# Reshaping a minibinder against a Streptomyces CYTH domain protein

The target is a CYTH domain-containing protein from an unclassified Streptomyces, and the site mixes acidic, basic and nonpolar side chains. A binder must cover oily groups without burying charges or hydrogen-bonding groups that have no partner.

Target: MEIERKFLLAAPPDPGHPVLSAARRVQLEQIYLSVGPAGEERIRHWRCGDTERFFHTLLTPLRPGVRTIDEREIGPEAYARLRRRGDPGRQPVVKERWLFDWRGRLFELDIIREPASRACRILEVQLDKERQQVSLPEFLLIDREVTGHPAFSNADIARG

Starting minibinder: RRRDDDDDRELERLLRLIFRPVLRRFRRRARRFDDSDAKFRIMVLGRQVFQFDAKDLRDARDPDGRRRFVRRFRRAFRRFFRRHLAAR

Backbone model:
């Protein structure tokens, strides 16, 4: 089983490091329309260079550990309309995502700026379930692992 | 052998869940956007096991289309279980 591991950074990354300077940088805004036992509905504004894309996603749990993800690309007008329906108990999550390969693995470093009360930097990687150790980039100062910690889900971060 | 029976039971359970609640949510969403390009992914323990789109669900209203959908889903689901149940 492959799992996503999450690590909180202790300090800002060095953008001048060769691996990070070559990283692909994506600007993201994510807004939750609803979150509950029936699932999640959210929208995402994705920007990379001059390219913008907008997505509408519905996650429906079928049973523990199993869910469907219904995702479609939408236009900017549909995004703006849905944005007005944001969950009043949540705020937009605004972050920059740095994507880079290191030792054969794709890492995603999320620099979360909004909500400001929850600003942090989270490194994510997909790993095999049998991996007993994680080779993390030595040029990133890791505070601690936060995999599965409820406070570090995007939906919870959106609460502010 | 017993694991195969349990996998088949789970497979039938997932198929029922897909064809009732997912189809209902799809129809509700489609009315809002008039857009048939939706993609659906089934995730099991963080892994994508199966992907289908709105056309697959529309085709599955027809008996032949449903049989093709079920066959594709069974194949994908069994492949997933073999990968995760076999010694590694």
């Amino acid at each position: 089983m492959e799992i996503e591991r999450k690590f909180l950074l202790a300090a800002p990354p060095d953008p001048g490091h060769p691996v990070l300077s070559a990283a692909r940088r994506v600007q993201l805004e994510q807004i939750y329309l609803s979150v509950g036992p029936a699932g999640e509905e959210r929208i995402r504004h994705w920007r990379c260079g001059d390219t913008e894309r907008f997505f509408h996603t519905l996650l429906t749990p079928l049973r523990p550990g199993v869910r469907t993800i219904d995702e479609r690309e939408i236009g900017p007008e549909a995004y703006a309309r849905l944005r007005r329906r944001g969950d009043p108990g949540r705020q937009p999550v605004v972050k920059e995502r740095w994507l880079f390969d290191w030792r054969g693995r794709l890492f995603e470093l999320d620099i979360i700026r909004e909500p400001a009360s929850r600003a942090c930097r989270i490194l994510e990687v997909q790993l095999d379930k049998e991996r007993q150790q994680v080779s993390l980039p030595e040029f990133l100062l890791i505070d601690r692992e936060v995999t599965g910690h409820p406070a570090f889900s995007n939906a919870d971060i959106a609460r502010g | 052998r017993r694991r195969d029976d349990d996998d088949d039971r789970e497979l039938e359970r997932l198929l029922r869940l897909i064809f009732r609640p997912v189809l209902r949510r799809f129809r509700r969403r489609a009315r809002r956007f008039d857009d048939s390009d939706a993609k659906f992914r089934i995730m099991v323990l963080g892994r994508q096991v199966f992907q289908f789109d709105a056309k697959d669900l529309r085709d599955a209203r027809d008996p032949d289309g449903r049989r093709r959908f079920v066959r594709r889903f069974r194949r994908a689901f069994r492949r997933f279980f073999r990968r995760h149940l076999a010694a590694r």

All structures and effects here come from computation, not experiment. Each candidate is compared with the reference, the best design so far. The first reference is the 88-residue starting binder, which cannot be placed reliably on the target. Substitutions always refer to the binder.

## Candidate 1: Phe40Glu

With Phe40Glu introduced, predicted affinity falls. A first-strand aromatic ring becomes an acid, but neither version docks reliably, so contacts cannot explain the drop.

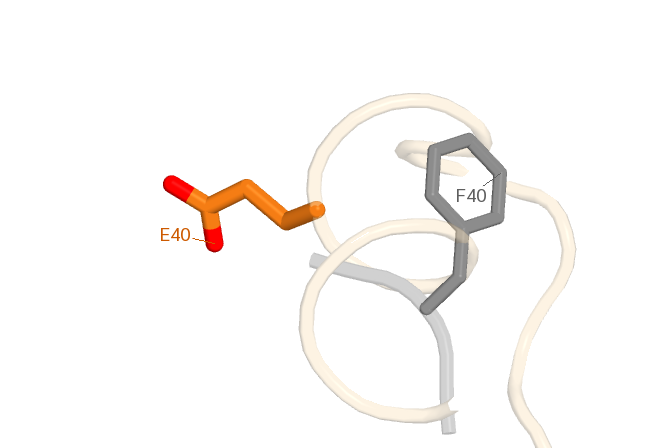
Phe40Glu in overlaid models, old side chain gray and new orange, with no target residue (blue in these close-ups) near enough to draw. Only one of the repeated predictions is pictured each time, with dashes for its possible hydrogen bonds; the description keeps to bonds found in a majority of the models.

## Candidate 2: Phe33Lys + Arg41Ile + Met43Ile

Swap in Phe33Lys + Arg41Ile + Met43Ile and the binder is predicted to be weaker. A loop gains a charge and the first strand loses one. Placement remains uncertain, leaving the cause unknown.

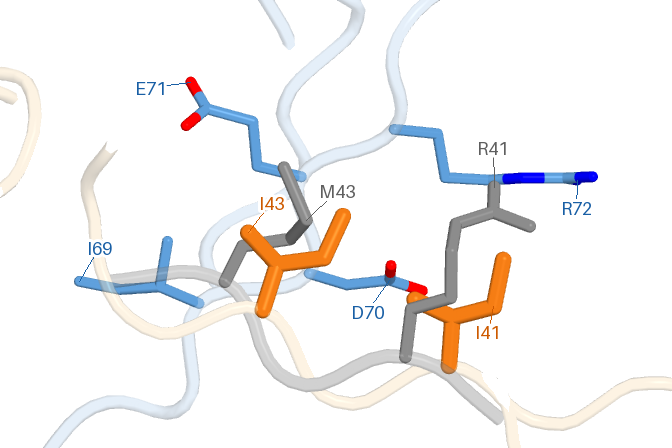
Met43Ile and Arg41Ile in overlaid models, with target residues Ile69 to Arg72.

## Candidate 3: Arg41Pro + Leu45Gln + His84Glu

Taken together, Arg41Pro + Leu45Gln + His84Glu appear to disfavor computed binding. Proline lacks the backbone NH that strands use to pair, but without a dependable model that explanation is a guess.

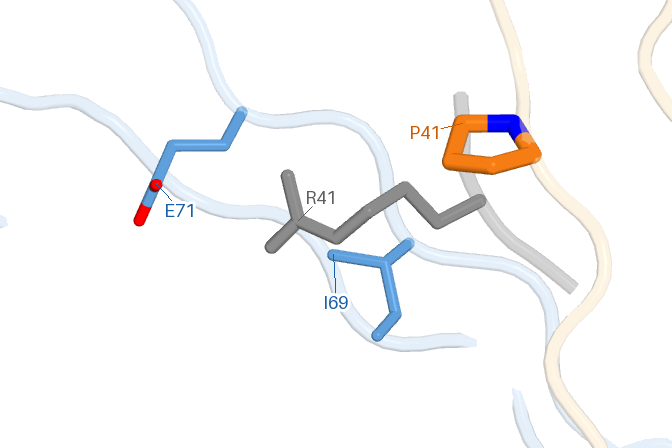
Arg41Pro with target Ile69 and Glu71.

## Candidate 4: Arg2Val + Arg47Tyr + Arg83Glu

The complex bearing Arg2Val + Arg47Tyr + Arg83Glu is predicted to be tighter, and a credible binding mode emerges. Second-strand Tyr47 rests against target Ile3, Glu83 in the third helix grazes target Met1, and Val2 has no lasting contact. An aromatic ring plausibly suits isoleucine better than a charge does, though lower overall positive charge could also help. This becomes the reference.

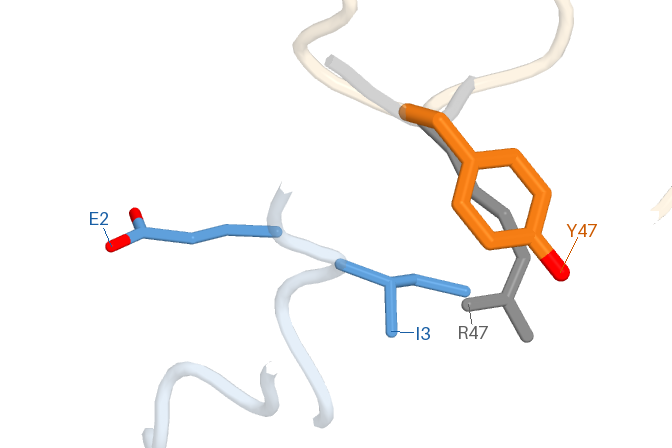
Arg47Tyr in overlaid models, with target Glu2 and Ile3.

## Candidate 5: Ala30Ser

Ala30Ser is predicted to make the binder hold the target better, and is kept. In the first helix, alanine made no stable contact, and serine only brushes target Arg72. Elsewhere, binder Phe33 meets target His56 and Ile74, and binder Glu10 forms a salt bridge with target Arg63, while binder Val22 and Phe26 lose packing. The benefit may therefore be indirect.

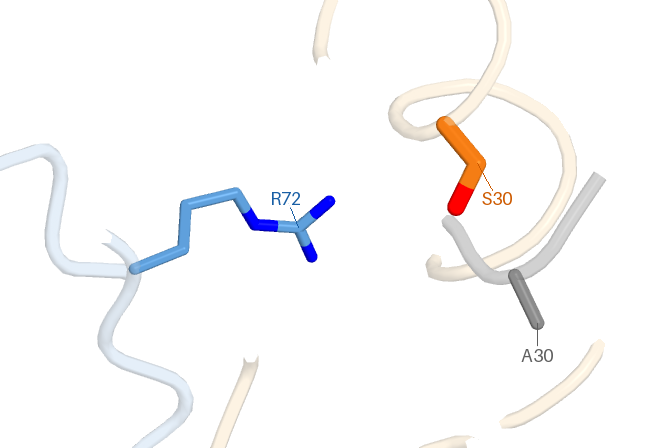
Ala30Ser in overlaid models, with target Arg72.

## Candidate 6: Arg25Asn + Ile42Val + Gln48Thr

With Arg25Asn + Ile42Val + Gln48Thr introduced, modelled affinity rises. Position 25 gives up faint contacts, and position 42 stays marginal. Where Gln48 grazed target Met1, Thr48 forms a backbone hydrogen bond with target Glu2. Threonine favors strand geometry, which may help, although binder Phe33 loses packing. All three carry forward.

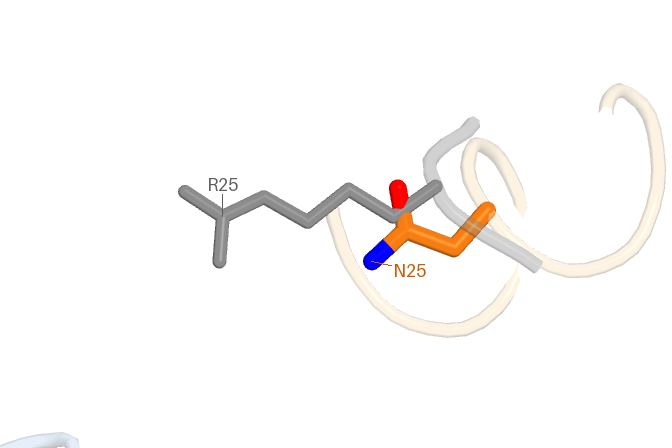
Arg25Asn in overlaid models, with no target residue in range.

## Candidate 7: Ile18Val

Swap in Ile18Val and predicted binding stays about the same. Both side chains lie against target Leu62, so the extra carbon seems dispensable. The reference keeps isoleucine.

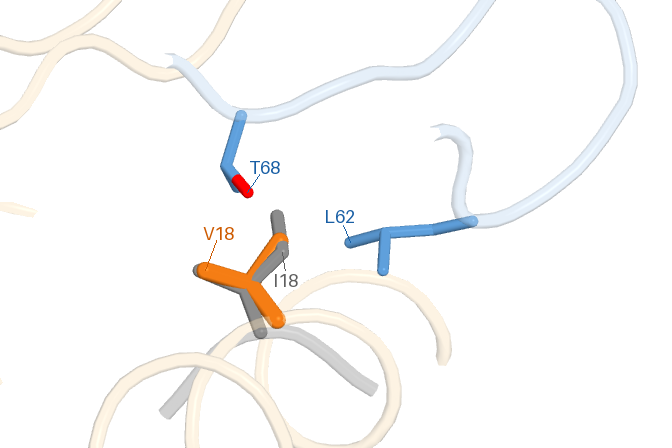
Ile18Val with target Leu62 and Thr68.

## Candidate 8: Arg29Gln + Asp37Thr + Met43Val

As a group, Arg29Gln + Asp37Thr + Met43Val appear to favor computed binding, and are adopted. Binder Arg29 formed a salt bridge with target Asp70 but crowded the positive target Arg72; neutral glutamine settles against target Leu58 and Asp70. Binder Asp37 sat near the negative target Glu73, whereas threonine packs against it and hydrogen-bonds to its backbone. Val43, like methionine, pairs with the backbone of target Arg67 and touches target Ile69. Relief of two repulsions is a plausible cause.

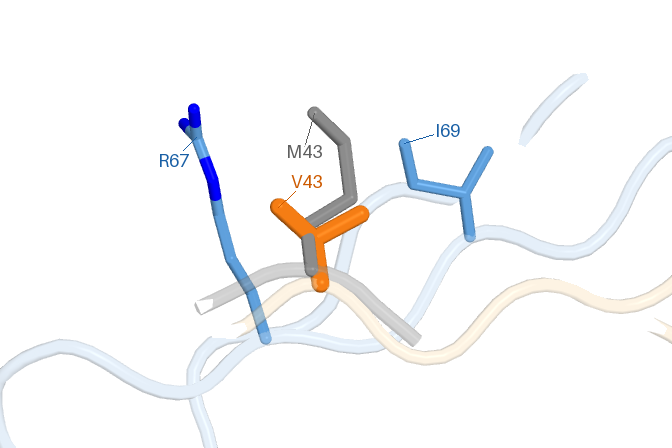
Met43Val with target Arg67 and Ile69.

## Candidate 9: Lys39Tyr

The complex bearing Lys39Tyr is predicted to be far looser. Tyrosine retains the backbone bond to target Glu71 and adds packing and another hydrogen bond there. However, binder Val22 and Phe26 leave target Thr68, and binder Asn25 leaves target Thr60. The ring may shift the binder, or a positive charge near Glu71 may be missed.

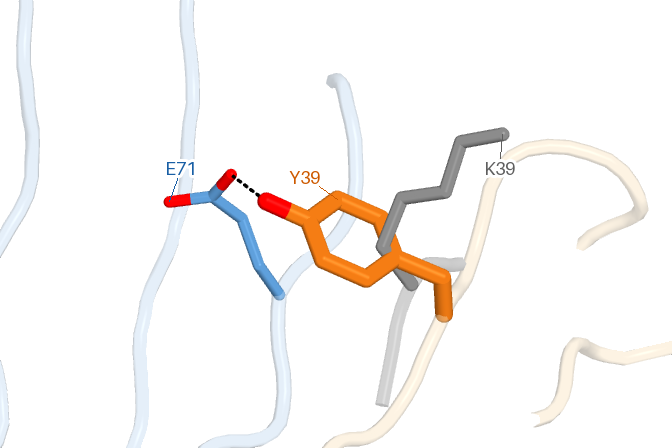
Lys39Tyr with target Glu71.

## Candidate 10: Phe33Val + Val42Ile + Leu45Phe

Phe33Val + Val42Ile + Leu45Phe make predicted binding much worse. Binder Phe33 lay against target His56 and Arg72, which valine fails to reach. Ile42 stays peripheral, and Phe45 adds packing while keeping the backbone bond to target Gly65. The first helix also loses its hold on target Thr60 and Thr68. The missing ring is a suspect, but is not tested alone.

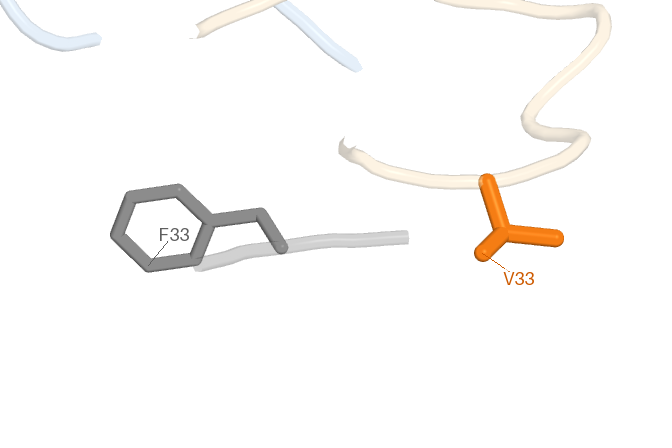
Phe33Val in overlaid models, with no target residue in range.

## Candidate 11: Asp6Leu

With Asp6Leu introduced, predicted affinity rises, giving a new reference. Neither residue in this loop touches the target consistently. Binder Ile18 and Pro21 gain target Leu62 and binder Asn25 gains target Leu58, while other helix contacts disappear. The contacts offer no direct explanation.

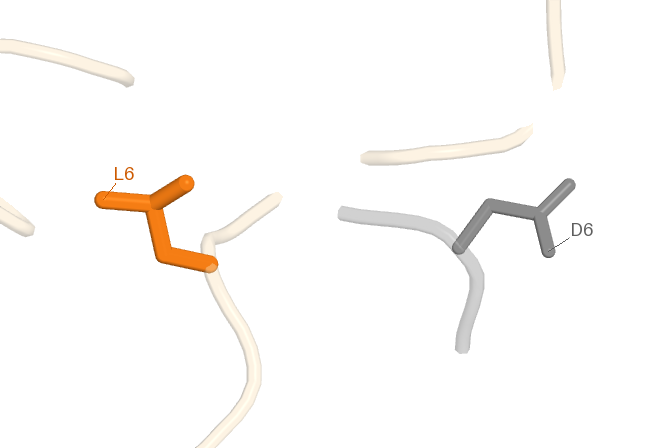
Asp6Leu in overlaid models, with no target residue in range.

## Candidate 12: Val22Thr + Asp35Gly + His84Asn

Swap in Val22Thr + Asp35Gly + His84Asn and modelled binding roughly matches the reference, which stays. Position 22 loosens against target Thr68. Position 35 still only skims target Arg72, as position 84 does target Met1 and Lys129, suggesting tolerant edges.

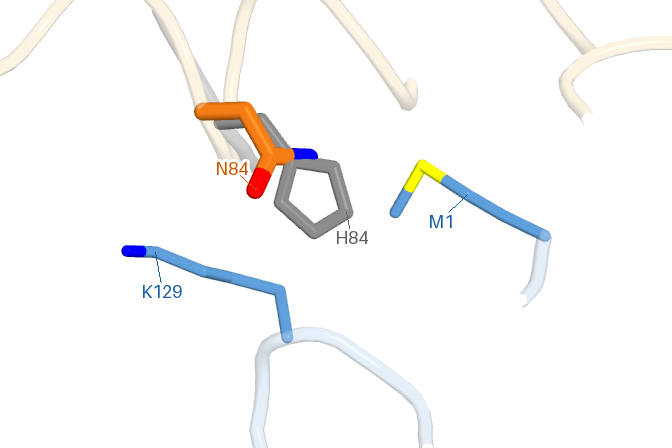
His84Asn with target Met1 and Lys129.

## Candidate 13: Pro21Val + Gln29Arg + Val49Ile

Together, Pro21Val + Gln29Arg + Val49Ile appear to disfavor computed binding. Val21 adds target Thr60 to its Leu62 contact, and Ile49 sits more firmly against target Met1. Arg29 gains hydrogen bonds and the salt bridge to target Asp70, but again brings positive charge beside target Arg72. That repulsion may outweigh the extra contacts, consistent with candidate 8.

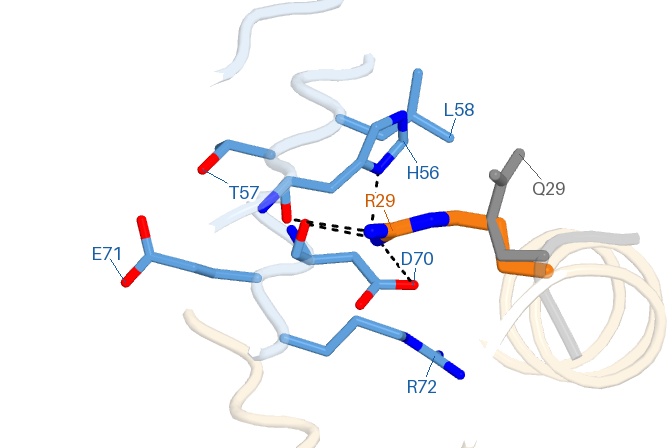
Gln29Arg with target His56, Leu58, Asp70, Arg72 and their neighbors.

## Candidate 14: Arg32Lys + Lys39Arg + Arg41Ile

The complex bearing Arg32Lys + Lys39Arg + Arg41Ile is predicted to be far looser, and its geometry becomes unreliable. In the reference, binder Arg32 forms a salt bridge with target Glu41, while binder Lys39 and Arg41 pair with the backbones of target Glu71 and Ile69. Any of these could have been disturbed.

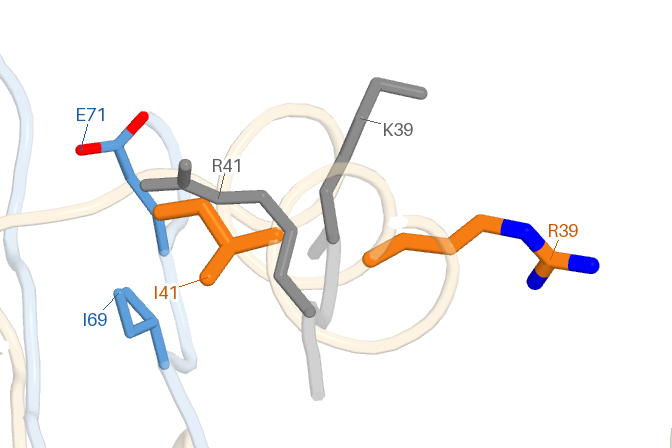
Lys39Arg and Arg41Ile laid onto the earlier pose, with target Ile69 and Glu71.

## Candidate 15: Phe26Tyr + Phe33Asn + Arg41Trp

Phe26Tyr + Phe33Asn + Arg41Trp make predicted binding worse. Tyr26 loses already faint contacts, while Trp41 keeps the backbone pairing and adds packing against target Glu71. Asn33 abandons the cluster of target His56, Arg72, Ile74 and Leu82 that phenylalanine occupied, a plausible cost. The salt bridge from binder Arg32 and a hydrogen bond from binder Asn25 also vanish.

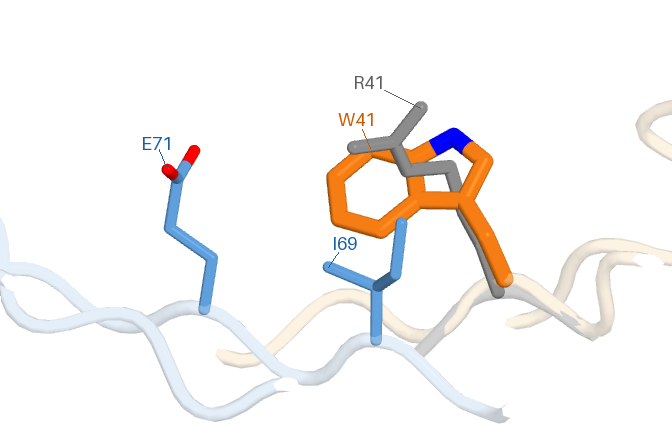
Arg41Trp with target Ile69 and Glu71.

## Candidate 16: Ser30Pro + Phe33Ile + Tyr47Leu

With Ser30Pro + Phe33Ile + Tyr47Leu introduced, predicted affinity falls sharply. Leu47 still covers target Met1 and Ile3 and adds Lys129. Ile33, however, only skims part of the cluster, and Pro30 loses the light touch on target Arg72. Proline may distort the first helix, which sheds several contacts.

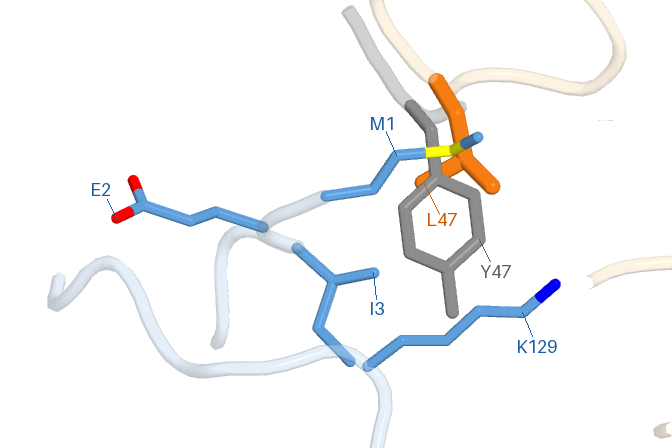
Tyr47Leu with target Met1, Glu2, Ile3 and Lys129.

## Candidate 17: Lys39Arg + Arg41Lys + Thr48Arg

Swap in Lys39Arg + Arg41Lys + Thr48Arg and predicted binding is essentially unchanged, so the reference stands. Positions 39 and 41 retain their charge and backbone bonds, although Lys41 loses packing against target Ile69. Position 48 touches only lightly either way. Arg39 is tolerated here, pointing suspicion in candidate 14 toward Arg32Lys or Arg41Ile.

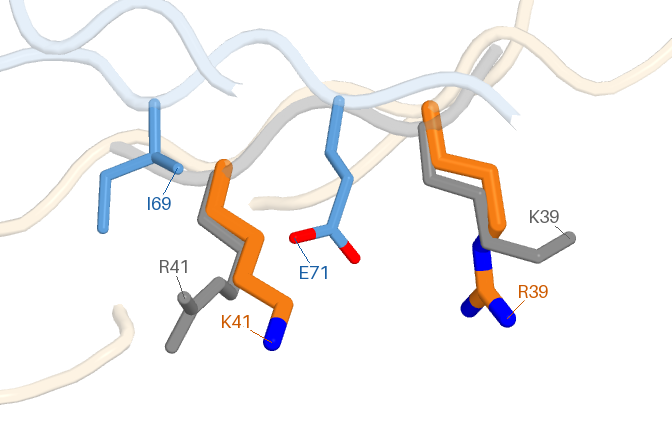
Arg41Lys and Lys39Arg with target Ile69 and Glu71.

## The resulting design

Candidate 11 is the best overall, predicted to bind far better than the start through a confidently modelled interface. It combines the substitutions of candidates 4, 5, 6, 8 and 11.

Final sequence: RVRDDLDDRELERLLRLIFRPVLRNFRRQSRRFDDSTAKFRVVVLGYTVFQFDAKDLRDARDPDGRRRFVRRFRRAFRRFFREHLAAR

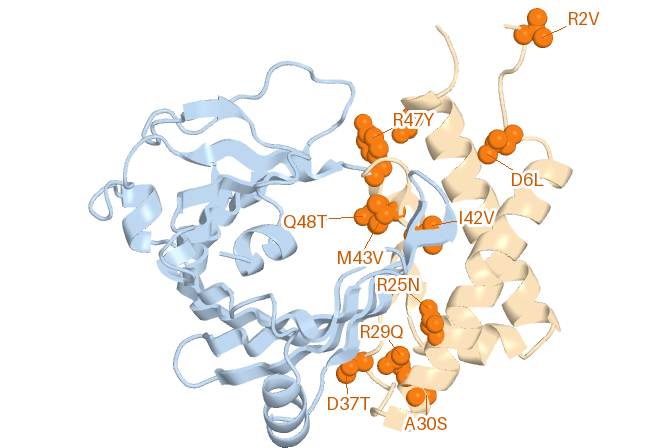
The final complex, with the target pale blue, the binder pale orange and side chains that differ from the start as orange spheres.

## What the predictions favor

The models favor a binder strand paired along the target's, with backbone bonds from binder positions 39, 41, 43 and 45 to target Glu71, Ile69, Arg67 and Gly65. Lysine or arginine suits positions 39 and 41, and valine fits at 43.

Alongside, the first helix presents nonpolar side chains at 18, 21 and 22 to target Leu62 and Thr68. Binder Asn25 hydrogen-bonds to target Thr60, and binder Arg32 pairs with target Glu41. Neutral polar residues seem preferable at 29 and 37, beside target Arg72 and Glu73. Binder Tyr47 covers target Met1 and Ile3, and binder Phe33 sits among target His56, Arg72, Ile74 and Leu82. Every candidate replacing Phe33 fares worse, though always with other changes.

The predictions argue against tyrosine at 39 and, less certainly, against losing the ring at 33 or the charge at 41, placing proline at 30, or setting like charges together at 29 and 37. Extra contacts alone do not guarantee better predicted binding.